The target is an OmpR/PhoB-type domain-containing protein from an Actinomycetota bacterium, and the sequence used here may be just one domain of it. Its binding site is formed mainly by strands and loops, with hydrophobic side chains lying beside a run of arginines.

Target sequence: MSSTAPAPSPSLSALSEADLAVLRVLVERSGKITSRDDLNKLAGLSGSQRRCEAVLVNLRKVFGEGAIVTIRRRGWMLDNSVAAVAIALINSL

The starting design is a helical minibinder of 72 residues: EEEEEEEIEELIEDIEEILEQADLYSKETLANILEQFEEIYEKFAKRKGVSKKFLKEFKEELKKLRKVIKKR

The binder's first helix runs past the target's Arg72, Arg73 and Arg74, while its second helix lies across the target's Ile71 and Met77 and reaches Asp79 and Asn80. All structures here, and all verdicts on binding, are computed rather than measured. Each variant is made from the running best and compared with it.

## Positions 17 and 33

What happens with Glu17→His + Ile33→Ala, one mutation in each of these binder helices? The variant comes out behind in the prediction and is set aside. Glu17 forms a salt bridge with the target's Arg72, which histidine only grazes. The binder's Ile33 rests against the target's Ile71 and Met77, whereas alanine scarcely reaches Met77. Either the missing charge pair or the thinner hydrophobic contact could be responsible.

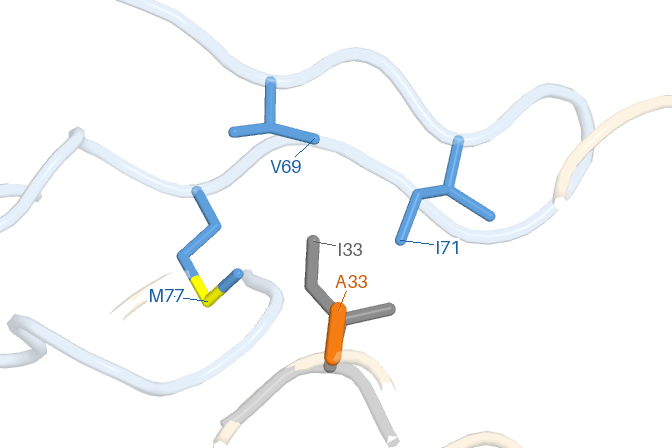
Binder Ile33→Ala, with the old side chain in gray, the new one in orange and the target's Val69, Ile71 and Met77 in blue. Each close-up shows one of several predicted models, with close polar atoms joined by dashes; only those that persist from model to model count as bonds in the text.

## Positions 14 and 36

How does the binder respond to Asp14→Pro + Gln36→Met? Predicted affinity decreases, so the starting design stays. Proline gives up Asp14's contact with the target's Ile71 and may distort the first helix. In the second helix, methionine touches the target's Ile33 and Ile71 but cannot reproduce glutamine's hydrogen bonds to the target backbone at Gly31 and Ile33. The two effects cannot be separated here.

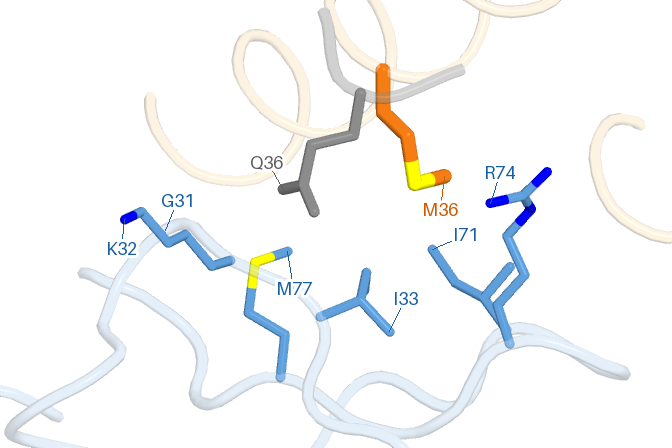
Binder Gln36→Met among target residues including Gly31, Ile33 and Ile71.

## Position 36

What about Gln36→Glu alone? It ranks about the same and is not kept. Glutamate stays against the target's Ile33 but, lacking an amide donor, loses the hydrogen bonds to the target backbone. Those bonds therefore seem dispensable.

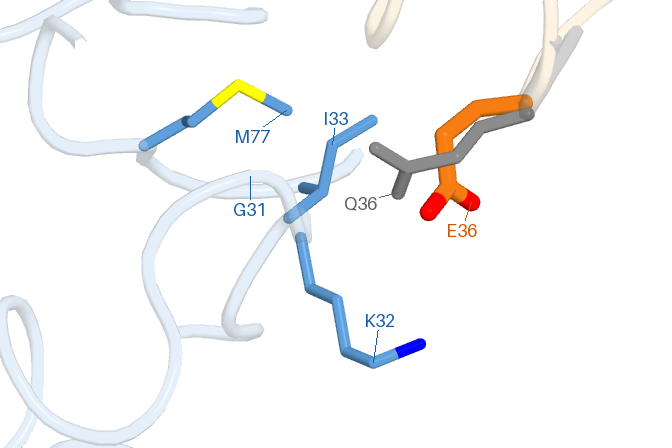
Binder Gln36→Glu beside the target's Gly31, Lys32, Ile33 and Met77.

## Position 28

What does Glu28→Leu do near the start of the binder's second helix? It brings a predicted gain and becomes the running best. Both side chains lie against the target's Asn80, so the contacts offer no clear explanation. Leucine may provide a better nonpolar surface there without holding a charge at the interface. The gain comes even though the binder's Glu7 and Glu13 lose their salt bridges.

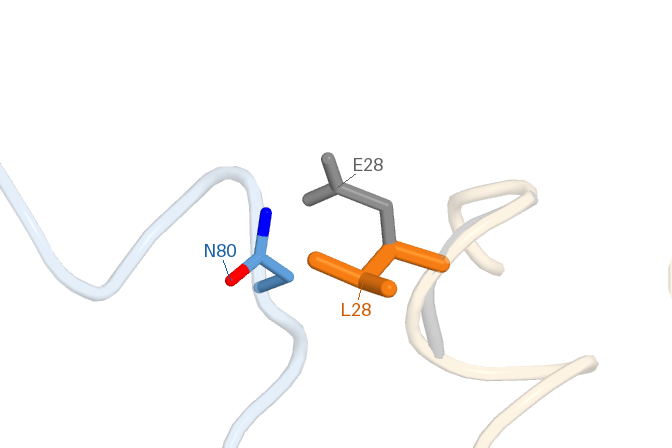
Binder Glu28→Leu next to the target's Asn80.

## Position 24

How does Leu24→Ser fare at the end of the binder's first helix? It underperforms in silico and is dropped. Leucine only brushes the target's Gly66, and serine makes no lasting contact. So small a difference hardly explains the result, though serine's weaker preference for helices may contribute.

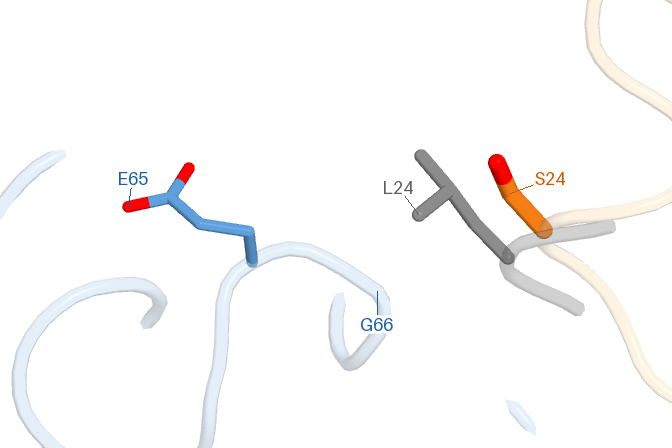
Binder Leu24→Ser near the target's Glu65 and Gly66.

## Positions 28 and 33

What follows from Leu28→Val + Ile33→Arg in the binder's second helix? The predicted loss is large, and neither mutation is kept. The variant cannot be placed reliably on the target, so its contacts are unknown. Arginine plausibly forces a long, charged side chain into the space where isoleucine meets the target's Ile71 and Met77. Valine, a poorer helix former than leucine, may add to the cost.

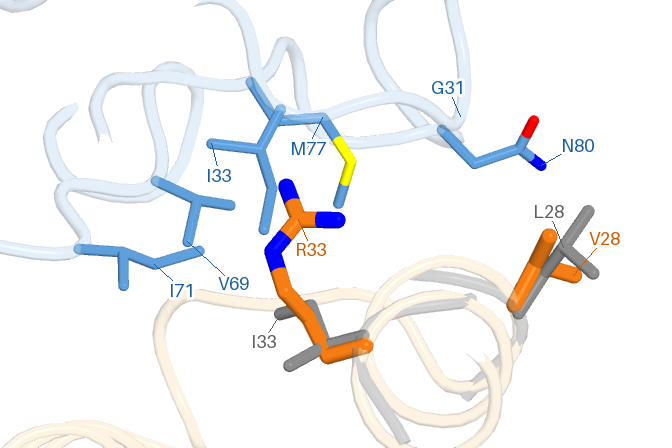
Binder Leu28→Val + Ile33→Arg laid onto the earlier design's pose, near the target's Val69, Ile71, Met77 and Asn80.

## Positions 37 and 40

Farther along that helix, what is the effect of Phe37→Val + Ile40→Glu? The pair ranks worse and is discarded. Phenylalanine reaches the target's Ile71 and Arg74, while the shorter valine has no stable partner. Glu40 keeps isoleucine's contact with the target's Arg74 and adds a salt bridge to it. A new charge pair evidently does not guarantee a better design when hydrophobic bulk is removed.

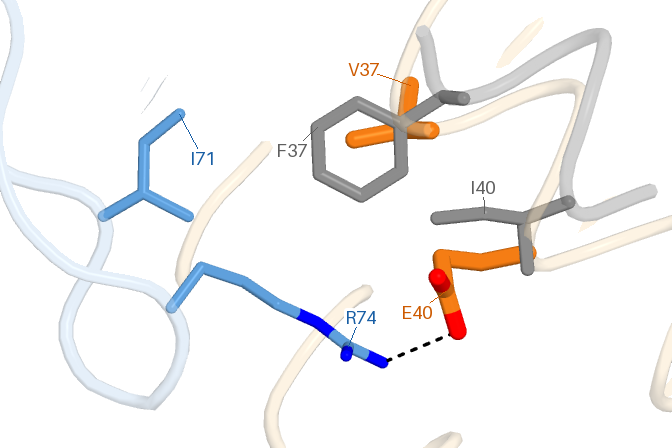
Binder Phe37→Val + Ile40→Glu facing the target's Ile71 and Arg74.

## Position 29

What if the binder trades a hydroxyl for a methyl group through Thr29→Val? Predicted affinity decreases sharply, and threonine stays. Thr29 touches the target's Met77 and Asp79 and hydrogen-bonds to Asp79 and the backbone of Asn80. With valine, no dependable binding arrangement emerges. A likely reason is that valine forfeits the hydrogen bonds while being too small to gain new contacts in return.

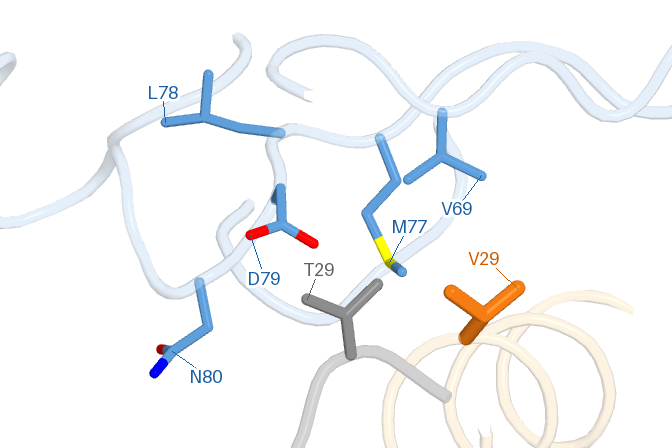
Binder Thr29→Val superimposed on the earlier design's pose, by the target's Met77, Asp79 and Asn80.

## Position 28 revisited

How does an aromatic ring, introduced by Leu28→Phe, compare? It comes out behind in the prediction, so the binder keeps leucine. The ring meets the target's Asn80, as leucine does, and finds no additional partner. The contacts leave this loss unexplained.

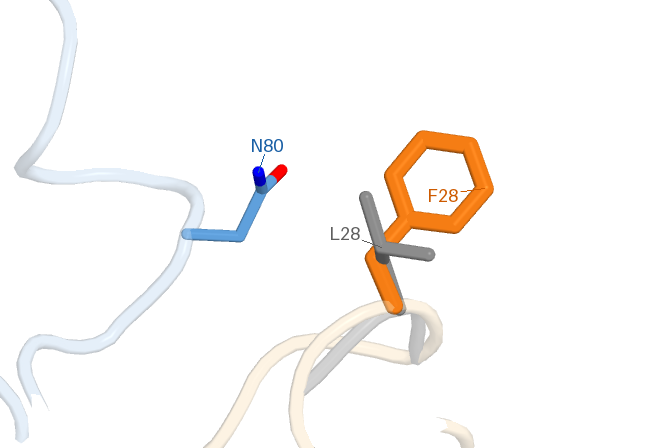
Binder Leu28→Phe alongside the target's Asn80.

## Position 14

What comes of Asp14→Ser in the middle of the binder's first helix? It outperforms the running best in silico and is carried forward. Aspartate lies against the target's Ile71 and Arg73, forming a salt bridge with the latter. Serine instead hydrogen-bonds to the target backbone at Arg72, and the binder's Glu10 and Glu13 settle against that arginine. A small hydroxyl side chain may let the helix fit this loop more closely, although some contacts with the target's Ile71 disappear.

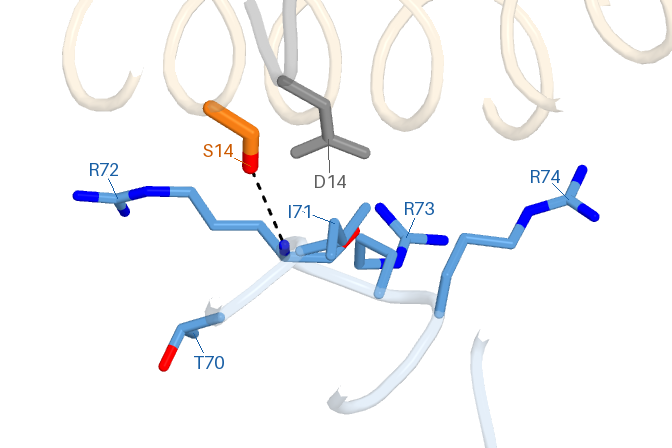
Binder Asp14→Ser with the target's stretch from Thr70 to Arg74.

## Position 33

What does serine do in the binder's second helix, as Ile33→Ser? The variant ranks far worse and is rejected. In the running best, this isoleucine sits against the target's Val69 and Met77; with serine, the binder's placement becomes uncertain. Together with the alanine and arginine variants, this suggests that the position needs a sizeable hydrophobic side chain.

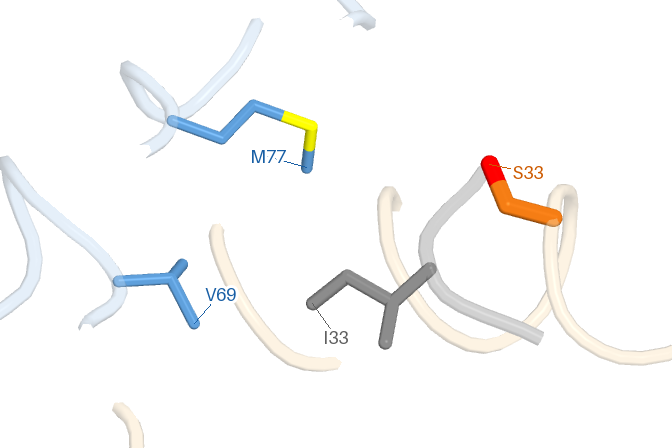
Binder Ile33→Ser laid onto the earlier design's pose, opposite the target's Val69 and Met77.

## Positions 13 and 36

Where does Glu13→Ile + Gln36→Glu leave the binder? Predicted affinity increases, and both mutations join the running best. Isoleucine loses the salt bridge to the target's Arg72 but still leans on that residue, perhaps along its aliphatic stem. Glu36 again gives up the backbone hydrogen bonds while touching the target's Ile33. Its earlier neutral result points toward Ile13 as the cause, but that was in a different background, so the credit stays with the pair.

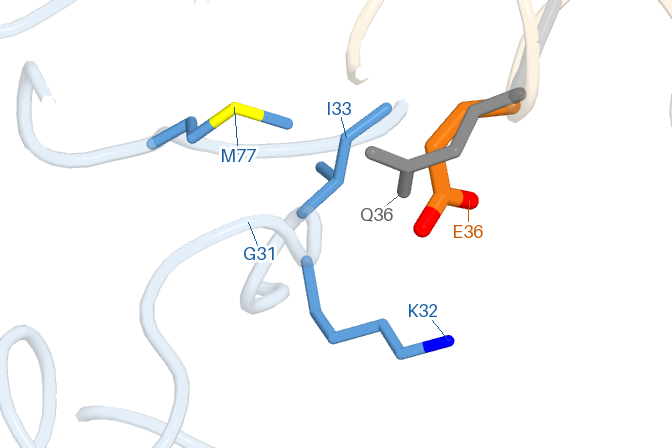
Binder Gln36→Glu with the target's Gly31, Lys32, Ile33 and Met77.

## Position 16

What does the charge reversal Glu16→Lys do in the binder's first helix? Predicted affinity is essentially unchanged, and glutamate is retained. Neither side chain engages the target consistently, which probably explains the indifference.

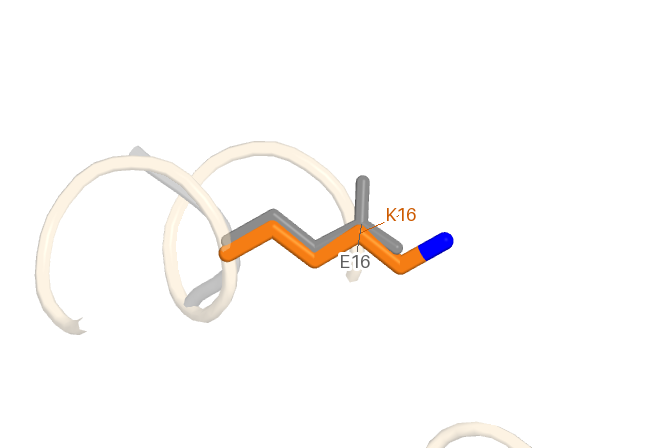
Binder Glu16→Lys, with no target residue close enough to be drawn.

## Positions 13 and 17

How do the nearby binder mutations Ile13→Gln + Glu17→Asp perform? They come out about level in the prediction, leaving the running best in place. Glutamine rests on the target's Arg72 as isoleucine does, and aspartate preserves the salt bridge from position 17 to that arginine. Position 13 apparently need not be strongly hydrophobic.

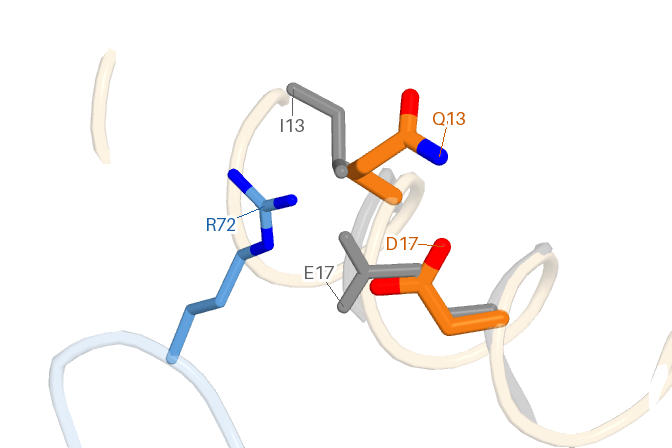
Binder Ile13→Gln + Glu17→Asp around the target's Arg72.

## Positions 24 and 29

What results from Leu24→Ala + Thr29→Phe, on either side of the loop joining the binder's first two helices? The variant ranks better and becomes the running best. Threonine's hydrogen bonds to the target's Asp79 and Asn80 vanish, but phenylalanine spreads across the target's Ile68, Val69, Met77, Leu78 and Asp79. This broad contact may repay the lost bonds in a way that valine could not.

Alanine, meanwhile, only skims the target's Gly66, where leucine by now contacts both Glu65 and Gly66, and the binder's Leu28 leaves the target's Asn80. The ring is the more obvious explanation, but neither mutation is tested alone.

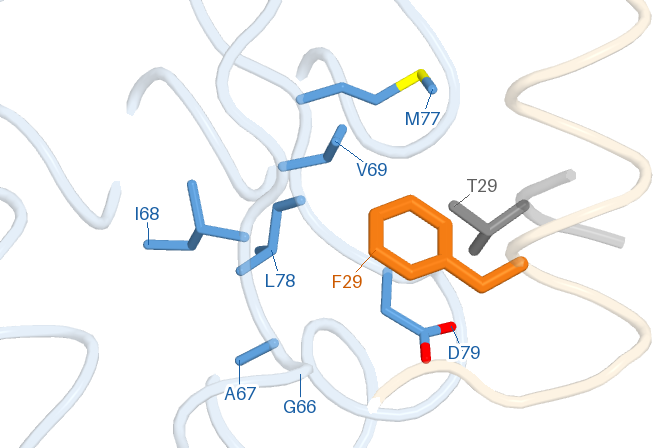
Binder Thr29→Phe amid target residues including Ile68, Val69, Met77, Leu78 and Asp79.

## Position 40

How does Ile40→Thr affect the binder? It falls far behind in the prediction and is not adopted. Isoleucine lies along the target's Arg74, whereas the threonine variant yields no trustworthy complex. The smaller, more polar side chain may cover the arginine's nonpolar stem too poorly.

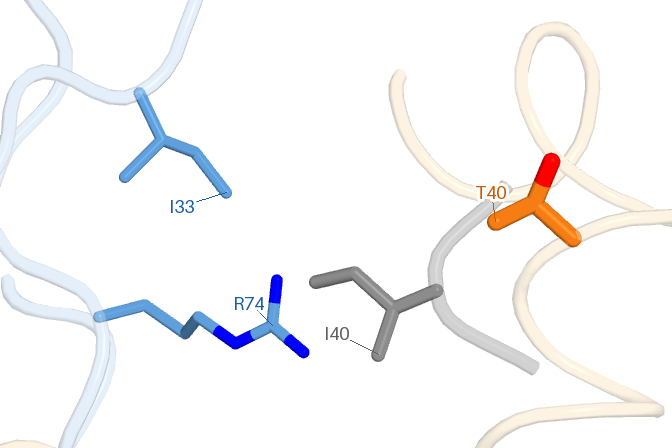
Binder Ile40→Thr overlaid on the earlier design's pose, with the target's Ile33 and Arg74.

## Position 40 revisited

And what of Ile40→Glu by itself? It produces a large predicted loss, so the binder keeps isoleucine. Glutamate forms a salt bridge with the target's Arg74 in the earlier variant with Phe37→Val, but here the binder has no reliable placement. Every replacement tried at this position is consistent with a preference for hydrophobic contact, despite the positive charge opposite.

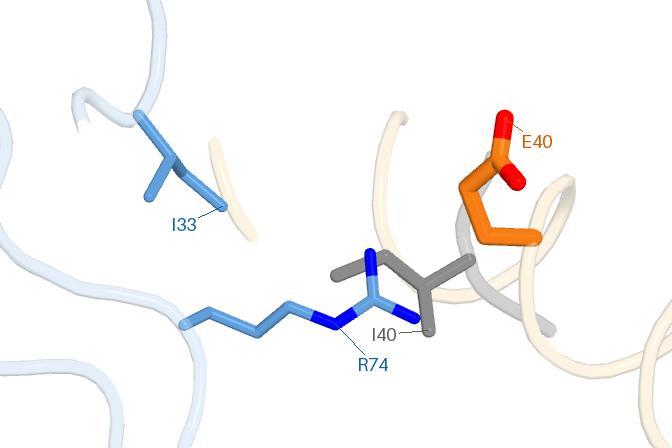
Binder Ile40→Glu laid onto the earlier design's pose, near the target's Ile33 and Arg74.

## Position 11

What happens with Leu11→Glu in the binder's first helix? Predicted affinity decreases steeply, and the running best stands. Leucine makes only glancing contact with the target's Ile71, Arg72 and Arg74, and the variant's binding geometry is unresolved, so the contacts do not account for the drop. Leucine may help hold the binder's own helices together.

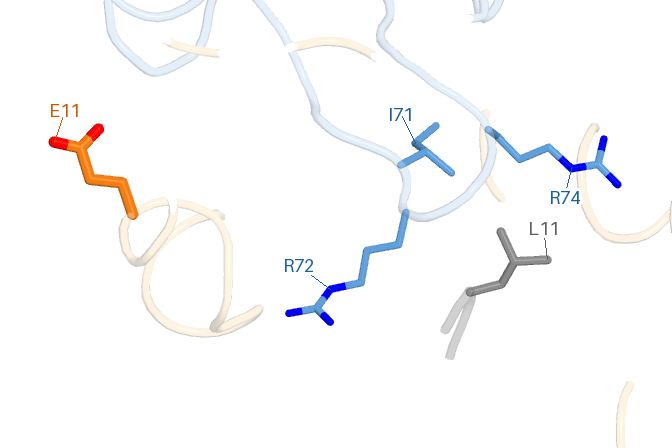
Binder Leu11→Glu superimposed on the earlier design's pose, beside the target's Ile71, Arg72 and Arg74.

## The design and its target

The overall best carries Glu13→Ile + Asp14→Ser + Leu24→Ala + Glu28→Leu + Thr29→Phe + Gln36→Glu. It ranks far better than the starting design, and its interface is predicted with confidence.

Its sequence is: EEEEEEEIEELIISIEEILEQADAYSKLFLANILEEFEEIYEKFAKRKGVSKKFLKEFKEELKKLRKVIKKR

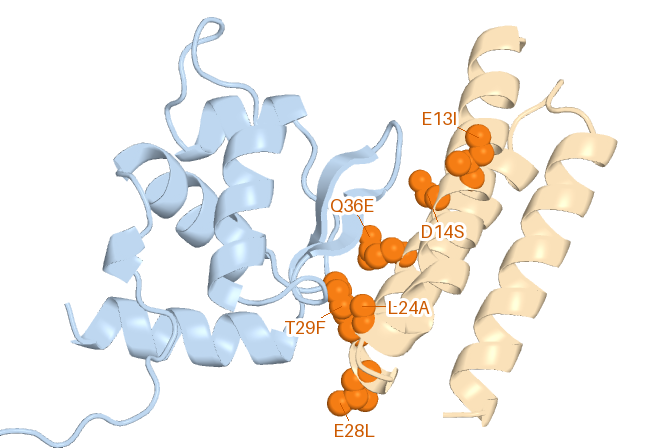
The whole final complex, with the target in pale blue, the binder in pale orange and the side chains that differ from the start as orange spheres.

The predictions favor a hydrophobic face on the binder's second helix. Its Phe29 and Ile33 cover the target's Val69 and Met77, its Phe37 meets the target's Ile71, and its Ile40 lies along the target's Arg74. The binder's Ile18 and Tyr25 extend this surface around the target's Val69. Leucine is the preferred residue among those tried at binder position 28, while position 36 accepts glutamine or glutamate.

On the first helix, the predictions favor a small hydrogen-bonding serine at position 14, facing the target backbone at Arg72. The binder's acidic Glu7, Glu10 and Glu17 pair with the target's arginines, and isoleucine or glutamine can serve at position 13.

The changes to avoid, by these predictions, are small or charged residues at binder position 33, polar ones at 40, glutamate at 11, serine at 24, and a residue at 29 that removes threonine's hydrogen bonds without adding reach. Proline at 14 and valine at 37 are also suspect, though each appears only alongside another mutation. Even beside this target's arginines, the modelled binder does better keeping its hydrophobic residues than trading them for more negative charge.